# Reading a minibinder's interface with a bacterial stress responsive A/B barrel domain

The starting design is a 94-residue helical minibinder against a bacterial stress responsive A/B barrel domain.

Target: MIKHVVAFRMDKKLSADEKTDAMNKMKSLLEALPPKIDELEAAEVGINFNPTDAAFDVVLTTTHLSKEALGTYAGHPEHLEVLAYIRSVISERIVVDYEVS

Starting binder: MLSERERRLLAAFPSEEAQEALLDLIQQFPEEERDGYAEGLYQSIRRLGPERALEAFAEFNAPDFNEETFERSVERVLRAYRRYRRRRRRRRRR

Predicted complex (target, then binder):
Amino acid sequence: MIKHVVAFRMDKKLSADEKTDAMNKMKSLLEALPPKIDELEAAEVGINFNPTDAAFDVVLTTTHLSKEALGTYAGHPEHLEVLAYIRSVISERIVVDYEVS
Amino acid sequence: MLSERERRLLAAFPSEEAQEALLDLIQQFPEEERDGYAEGLYQSIRRLGPERALEAFAEFNAPDFNEETFERSVERVLRAYRRYRRRRRRRRRR
Repeated sequence: MIKHVVAFRMDKKLSADEKTDAMNKMKSLLEALPPKIDELEAAEVGINFNPTDAAFDVVLTTTHLSKEALGTYAGHPEHLEVLAYIRSVISERIVVDYEVS
Repeated sequence: MLSERERRLLAAFPSEEAQEALLDLIQQFPEEERDGYAEGLYQSIRRLGPERALEAFAEFNAPDFNEETFERSVERVLRAYRRYRRRRRRRRRR
């Protein structure tokens, strides 16, 4: 079983209201993906409440049954359409992929 | 030898130049993930069209690889696809 963890920083050009709306929309779109993508077992989005200089704004954790399933998810059309939106509202992302026995 | 999913993906690009570039692109992924990436990319091409699918695919998957080499492979596929599309467009103009 694979965990795919992605953290995002929101684009600094967004106003406070725009950032809030964007983060809620990201959460809604990402958490709606599991029923649309067979290779995506679960998706959870957390919005950070503690904004420090080191903090990222949003974290996504996805679950996949195999490394092959992660690959299909990564290129899946439903996922890419959501990522097109996300790209328009973030400035940075970082990724950690790890196995869970 | 190419998997069934890899063969299906290549067949979506009926240009030898595009197929060679696309194979080079897929071979940049770890072997265990290639079949999955080929499937996901094929589904994206069917829904979004080749150009948009490859651009989105590259942007969100490039950080996991040698970004410069990956981006060049994507550009090669897109260039070959655009050449193929221009030739197909000329044949349909009569």

Binder helix 3 lies along the target's helical stretch from K67 to E81, while helix 4 reaches target L80, L83, R87 and the strand residue R93. All structures and outcomes here come from computed predictions, with no affinity ever measured. Substitutions are always in the binder, and each step builds on the running best.

## 1. G40Y

Binder G40 grazes target T72, G75, H76 and P77. Scoring predicts G40Y to fall far below the running best. No reliable pose emerges, probably because the helices sit too close here to admit a ring.

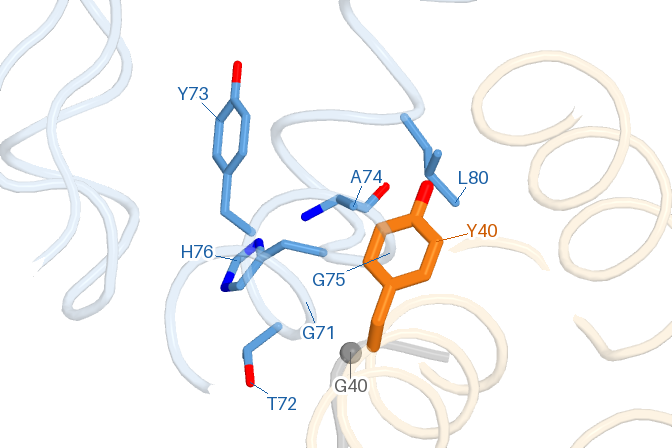
G40Y laid onto the earlier pose near target T72, G75 and H76, with the old side chain gray, the new one orange and target residues blue. Dashes in these pictures mark polar contacts in a single prediction; only those that persist from model to model count as bonds in the text.

## 2. Q43R

Binder Q43 hydrogen-bonds to target H76 and rests on P77. Taken on its own, Q43R appears to favor predicted binding, and it is carried forward. Arginine keeps P77 and trades the hydrogen bond for a salt bridge with target E39. Its length and positive charge likely suit that acidic loop residue.

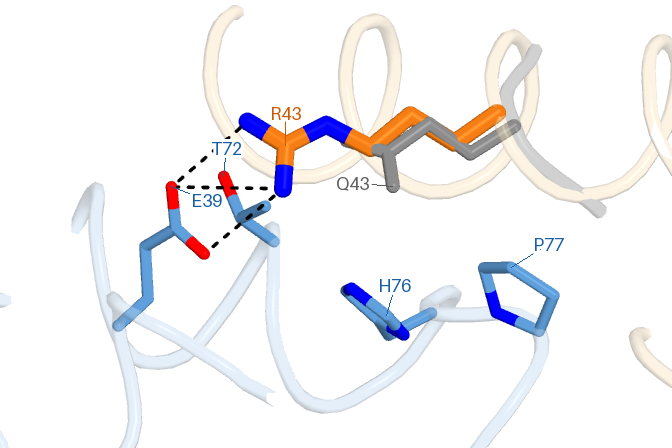
Q43R with target E39, T72, H76 and P77.

## 3. E33D

Binder E33 lies against target K67. Think of E33D as a predicted downgrade to binding. Aspartate hardly reaches K67, and binder D35 loses its packing with target E68. With the charge unchanged, shorter reach is a plausible cause.

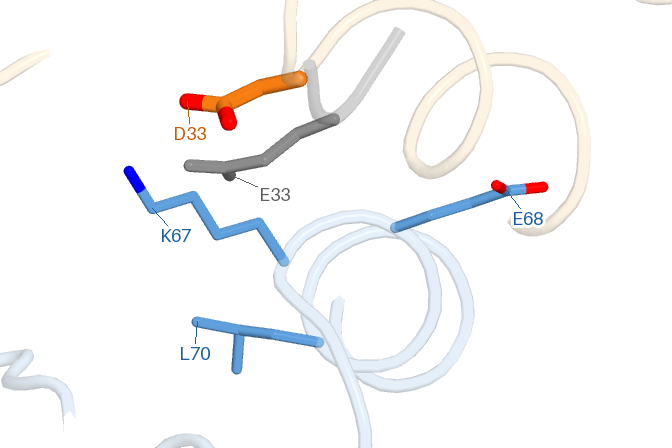
E33D with target K67, E68 and L70.

## 4. E32P/E33D/E39D/E59V

Binder E32 forms a salt bridge with target K67, which E33 also touches, while binder E39 meets target T72 and E59 meets R87. The set is predicted to rank below the running best.

The K67 salt bridge goes, and D39 hydrogen-bonds to T72 but sits near the like-charged target E39. V59 gains a backbone hydrogen bond to R87, while binder F60 and N61 lose their hydrogen bonds. E33D already costs something alone, but the other substitutions' shares are unknown.

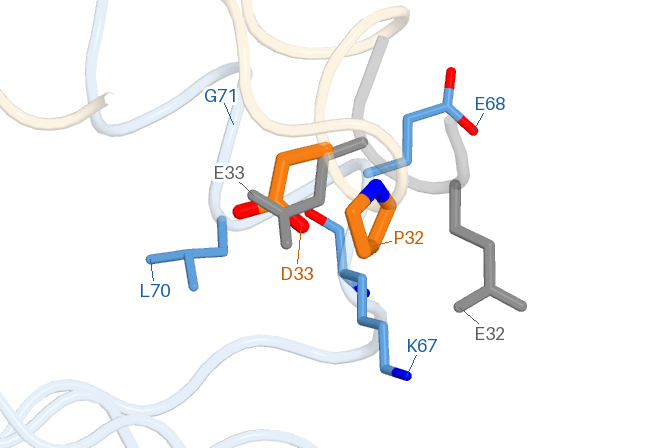
E32P and E33D with target K67, E68, L70 and G71.

## 5. G40L

Binder G40 faces target T72, G75, H76 and P77 with only light contact. By itself, G40L appears to strongly disfavor modelled binding. Like tyrosine, leucine yields no trustworthy pose, suggesting that this glycine's value is the space it leaves.

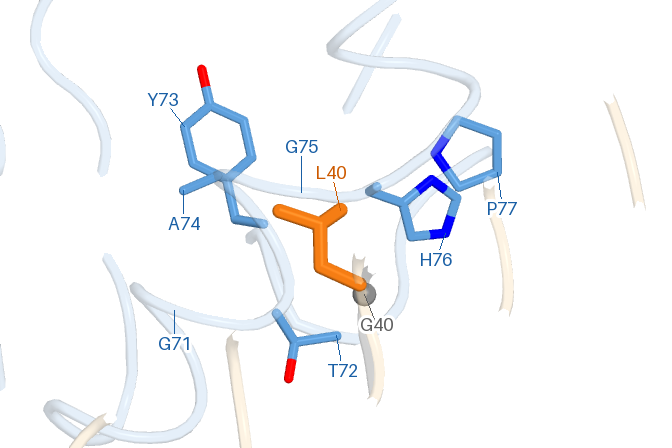
G40L laid onto the earlier pose near target T72, G75, H76 and P77.

## 6. N61Y

Binder N61 hydrogen-bonds to the backbone of target A74. Think of N61Y as a large predicted upgrade, and it becomes the running best.

Tyrosine keeps that bond, adds one to target H79 and packs against A74 and L83. Binder F57 also gains contact with target L80, though F60 loses its backbone bond to R93. A ring with a polar tip likely suits this partly hydrophobic, partly polar patch.

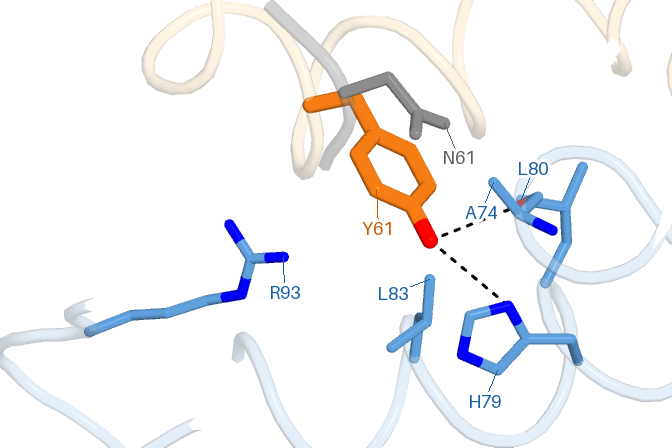
N61Y with target A74, H79, L80, L83 and R93.

## 7. R5N/E33K/E39L/F60W

Binder R5 pairs with target E68, E33 touches K67, E39 touches T72, and F60 rests on L83 and R93. Scoring predicts a place below the running best.

W60 spreads over target F8, L83, I86, R87, I90 and R93, and L39 keeps T72. However, N5 gives up the salt bridge and K33 puts a positive charge beside K67. Those electrostatic costs may outweigh the extra packing, though no substitution is isolated.

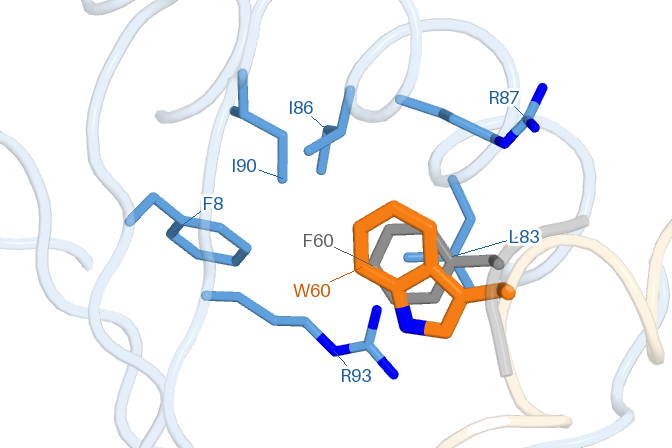
F60W with target F8, L83, I86, R87, I90 and R93.

## 8. E33H/L41R/R47H/F60W

Binder E33 contacts target K67, L41 skims G75, and F60 contacts L83 and R93. Binder R47 lies on target P77 and forms salt bridges with E78 and E81. Together, these substitutions appear to weaken predicted binding sharply.

No dependable pose remains to inspect. Burying a charge at 41 or losing the salt bridges at 47 could each contribute.

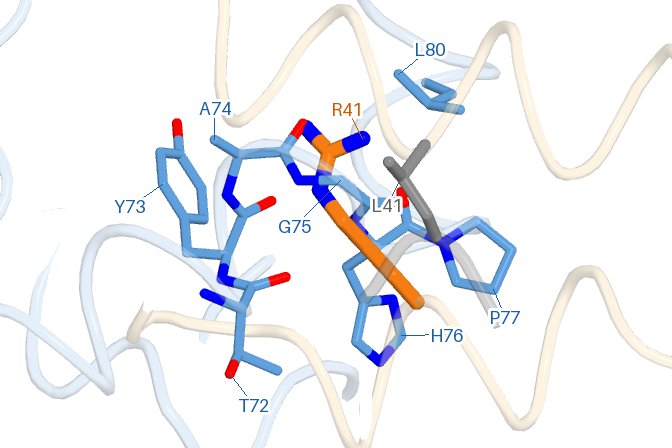
L41R laid onto the earlier pose near target A74, G75, H76 and L80.

## 9. R47K

Binder R47 covers target P77 and pairs with E78 and E81. Think of R47K as roughly neutral for predicted binding, so arginine stays. Lysine retains P77 and the E78 salt bridge, which suggests that the link to E81 is dispensable.

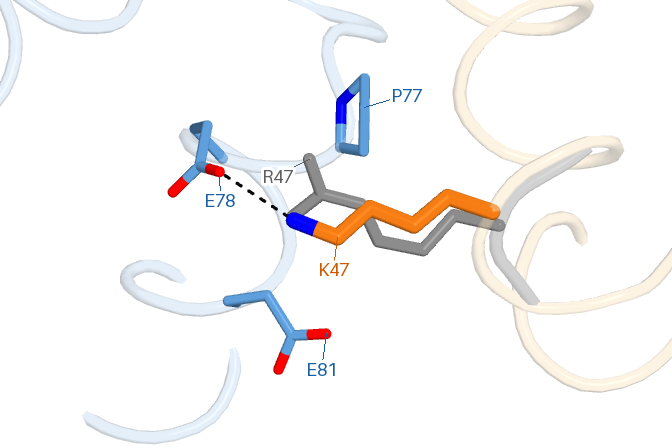
R47K with target P77, E78 and E81.

## 10. E39Y

Binder E39 leans on target T72. Scoring puts E39Y below the running best in predicted binding. Tyrosine still meets T72, but backbone hydrogen bonds from binder E59 to target R87 and binder Y61 to target A74 disappear, despite added packing by F57 and Y61. A small shift in pose may be responsible, as the local contact explains little.

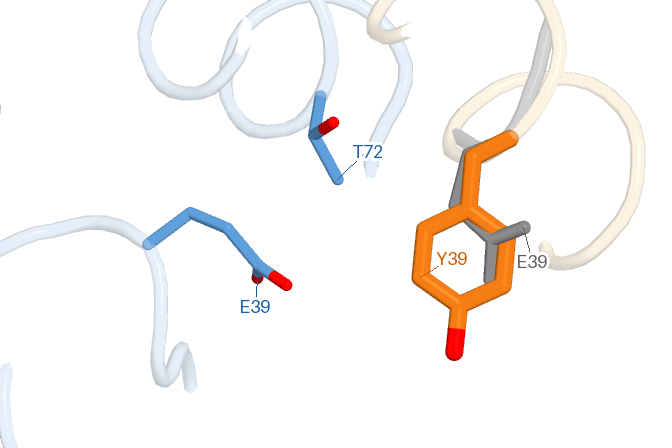
E39Y with target E39 and T72.

## 11. Y61S

Binder Y61 packs against target A74 and L83 and hydrogen-bonds to H79 and the A74 backbone. Alone, Y61S appears to strongly disfavor predicted binding.

Serine scarcely reaches A74, and the binder's F57 contact with target L80 and D64 salt bridge with target R93 both go. As with asparagine, a small polar side chain seems unable to fill this space.

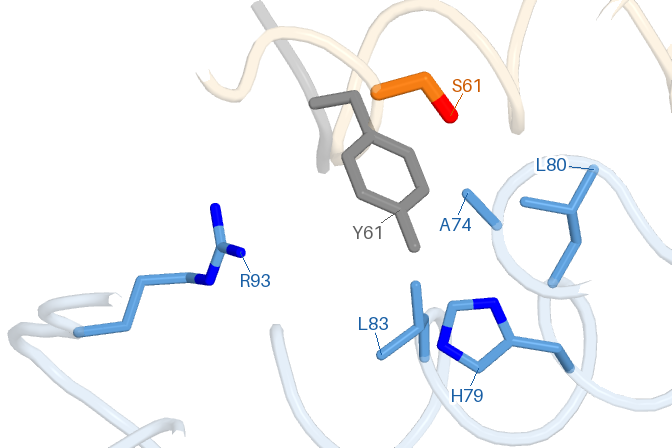
Y61S with target A74, H79, L80, L83 and R93.

## 12. G36S/Y37N/S44W/D64E

Binder G36 hydrogen-bonds through its backbone to target T72, and Y37 covers G71 and A74. Binder S44 bonds to the target's G75 backbone beside P77, and D64 pairs with R93. Think of this set as a large predicted downgrade.

The model finds no convincing pose. Enlarging 36 and 44 could push the helices apart, but the causes cannot be separated.

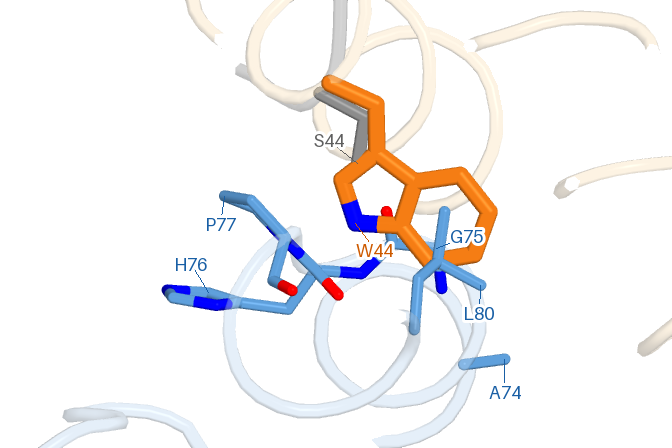
S44W laid onto the earlier pose near target G75, H76, P77 and L80.

## 13. S44F

Binder S44 donates a hydrogen bond to the backbone of target G75 and touches P77. Scoring predicts S44F to land far below the running best.

Phenylalanine contacts target P77 and L80 but cannot make the hydrogen bond, and binder R47 loses its packing on target E78. Added hydrophobic surface apparently cannot replace serine's close polar fit.

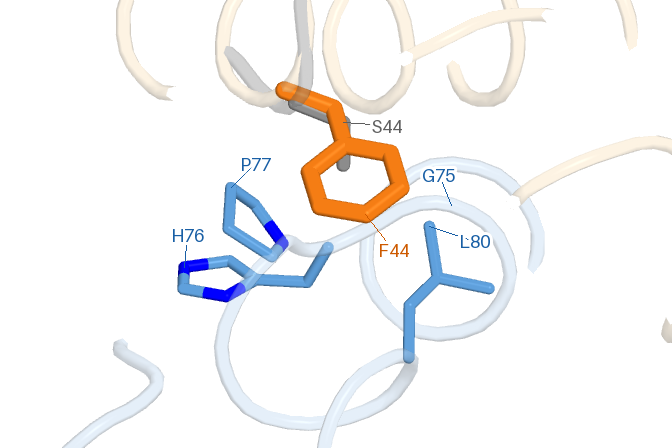
S44F with target G75, H76, P77 and L80.

## 14. S44N

The starting point is again binder S44, bonded to target G75 and touching P77. On its own, S44N appears to be very unfavorable for predicted binding, and no reliable pose results. Asparagine can donate hydrogen bonds too, so serine's size and geometry probably matter as well as its polarity.

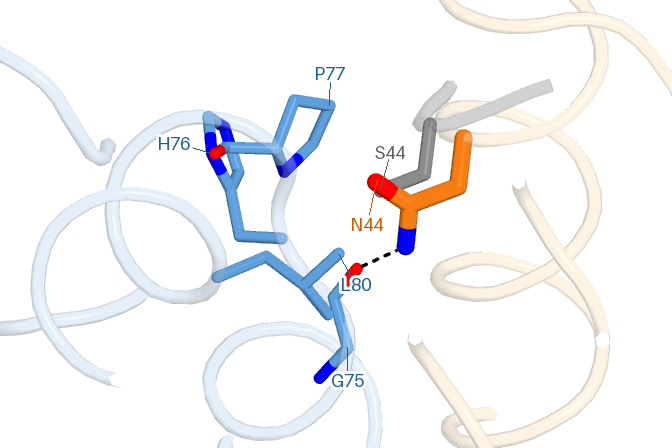
S44N laid onto the earlier pose near target G75, H76, P77 and L80.

## 15. E33R/A53G/E59R/F60M

Binder E33 meets target K67, A53 brushes L80, E59 packs and backbone-bonds with R87, and F60 meets L83 and R93. Think of the combination as a steep predicted downgrade.

Without a credible pose, the reason is uncertain. The new arginines would face the target's positive K67 and R87, and glycine may destabilize helix 4.

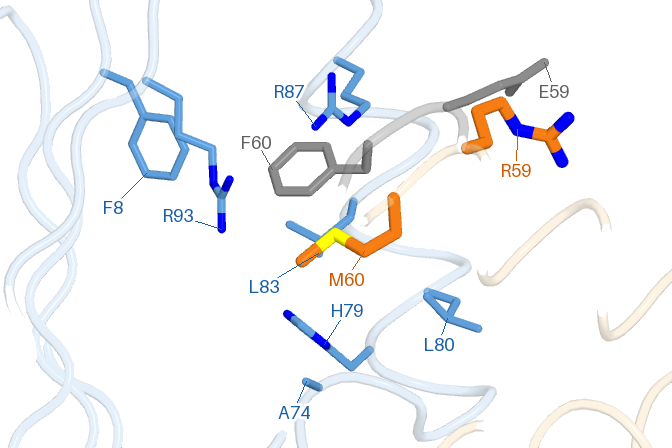
F60M and E59R laid onto the earlier pose near target L83, R87 and R93.

## 16. E32D

Binder E32 both packs and forms a salt bridge with target K67. Scoring predicts E32D to be about level with the running best, which keeps glutamate. Aspartate preserves both interactions, so length seems less important here than at 33.

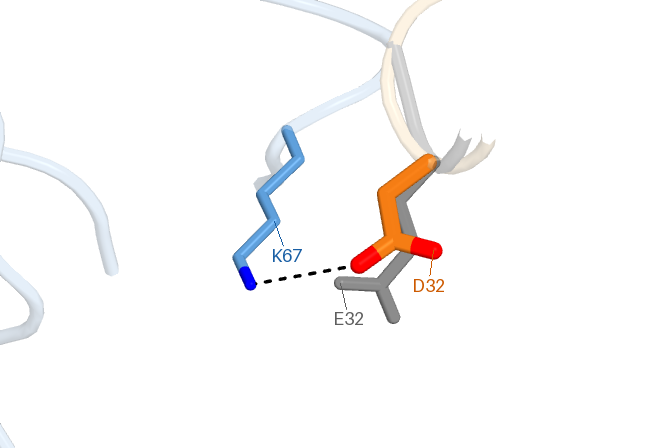
E32D with target K67.

## 17. L41K

Binder L41 only skims target G75. Taken alone, L41K appears to strongly disfavor modelled binding. Lysine grazes target G75 and L80, and binder R47 stops packing against target E78.

These changes hardly explain so large a drop. Leucine may support the binder's own core, or a charge may be costly to bury here.

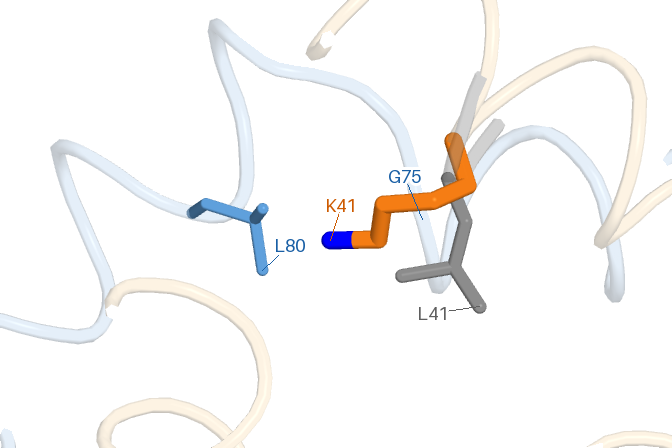
L41K with target G75 and L80.

## 18. F13L/Q27P/E33M/F60M

Binder F13 and Q27 have no persistent target contact, while E33 touches target K67 and F60 touches L83 and R93. Think of this set as a predicted upgrade, and all four are carried forward.

L13 and P27 stay out of contact. M33 extends to target L70 as well as K67, and M60 contacts L83, I86, R87, I90 and R93, restoring the backbone bond to R93. Binder A56, F57 and Y61 gain packing, although Y61 loses its bond to target A74.

Flexible nonpolar side chains plausibly fit both patches, but no substitution can take the credit alone, and F60M also appears in the poorly ranked step 15.

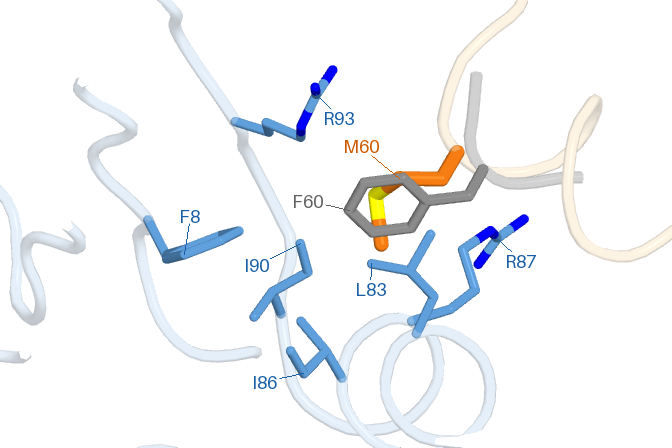
F60M with target F8, L83, I86, R87, I90 and R93.

## 19. Y37W/L41H/E59A/D64Q

Binder Y37 covers target G71 and A74, L41 skims G75, E59 rests on R87, and D64 pairs with R93. Scoring predicts this set to sit far below the running best.

W37 only brushes target G71 and T72, H41 still skims G75, A59 keeps R87, and Q64 loses the salt bridge. Binder D35, F57 and M60 also shed contacts, suggesting a general loosening with no single identifiable cause.

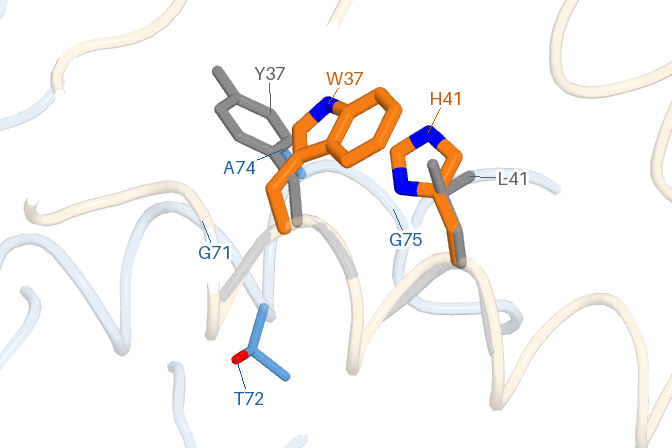
Y37W and L41H with target G71, T72, A74 and G75.

## The final design

The overall best comes from step 18 and carries F13L/Q27P/E33M/Q43R/F60M/N61Y. It is predicted to bind far better than the start, with a confidently modelled interface.

Final binder: MLSERERRLLAALPSEEAQEALLDLIPQFPEEMRDGYAEGLYRSIRRLGPERALEAFAEMYAPDFNEETFERSVERVLRAYRRYRRRRRRRRRR

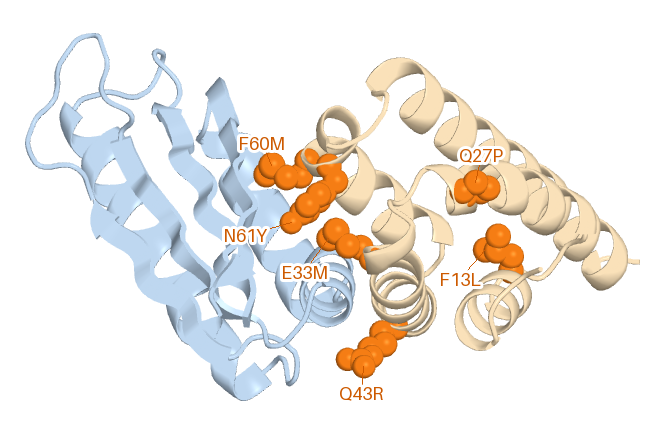
The final complex, with the target pale blue, the binder pale orange and side chains that differ from the start as orange spheres.

## What this target wants

The predictions favor a close fit between binder helix 3 and target T72 to P77, with glycine at binder 40, serine at 44 and leucine at 41. Binder G36 and Y37 belong to this footprint too, though neither is tested alone.

On helix 4, they favor tyrosine at 61, reaching target A74, H79 and L83. Methionines at binder 33 and 60 fit the nonpolar surfaces near target L70 and L83, with support only as part of a group.

Around the edge, they favor complementary charge: arginine at binder 43 for target E39, arginine or lysine at 47 for E78, and either acid at 32 for K67. The best design also retains binder R5 against target E68 and D64 against R93.

The predictions argue against larger residues at binder 40 or 44, lysine at 41, a small side chain at 61, aspartate at 33 and tyrosine at 39. More tentatively, they discourage positive charges facing target K67 or R87.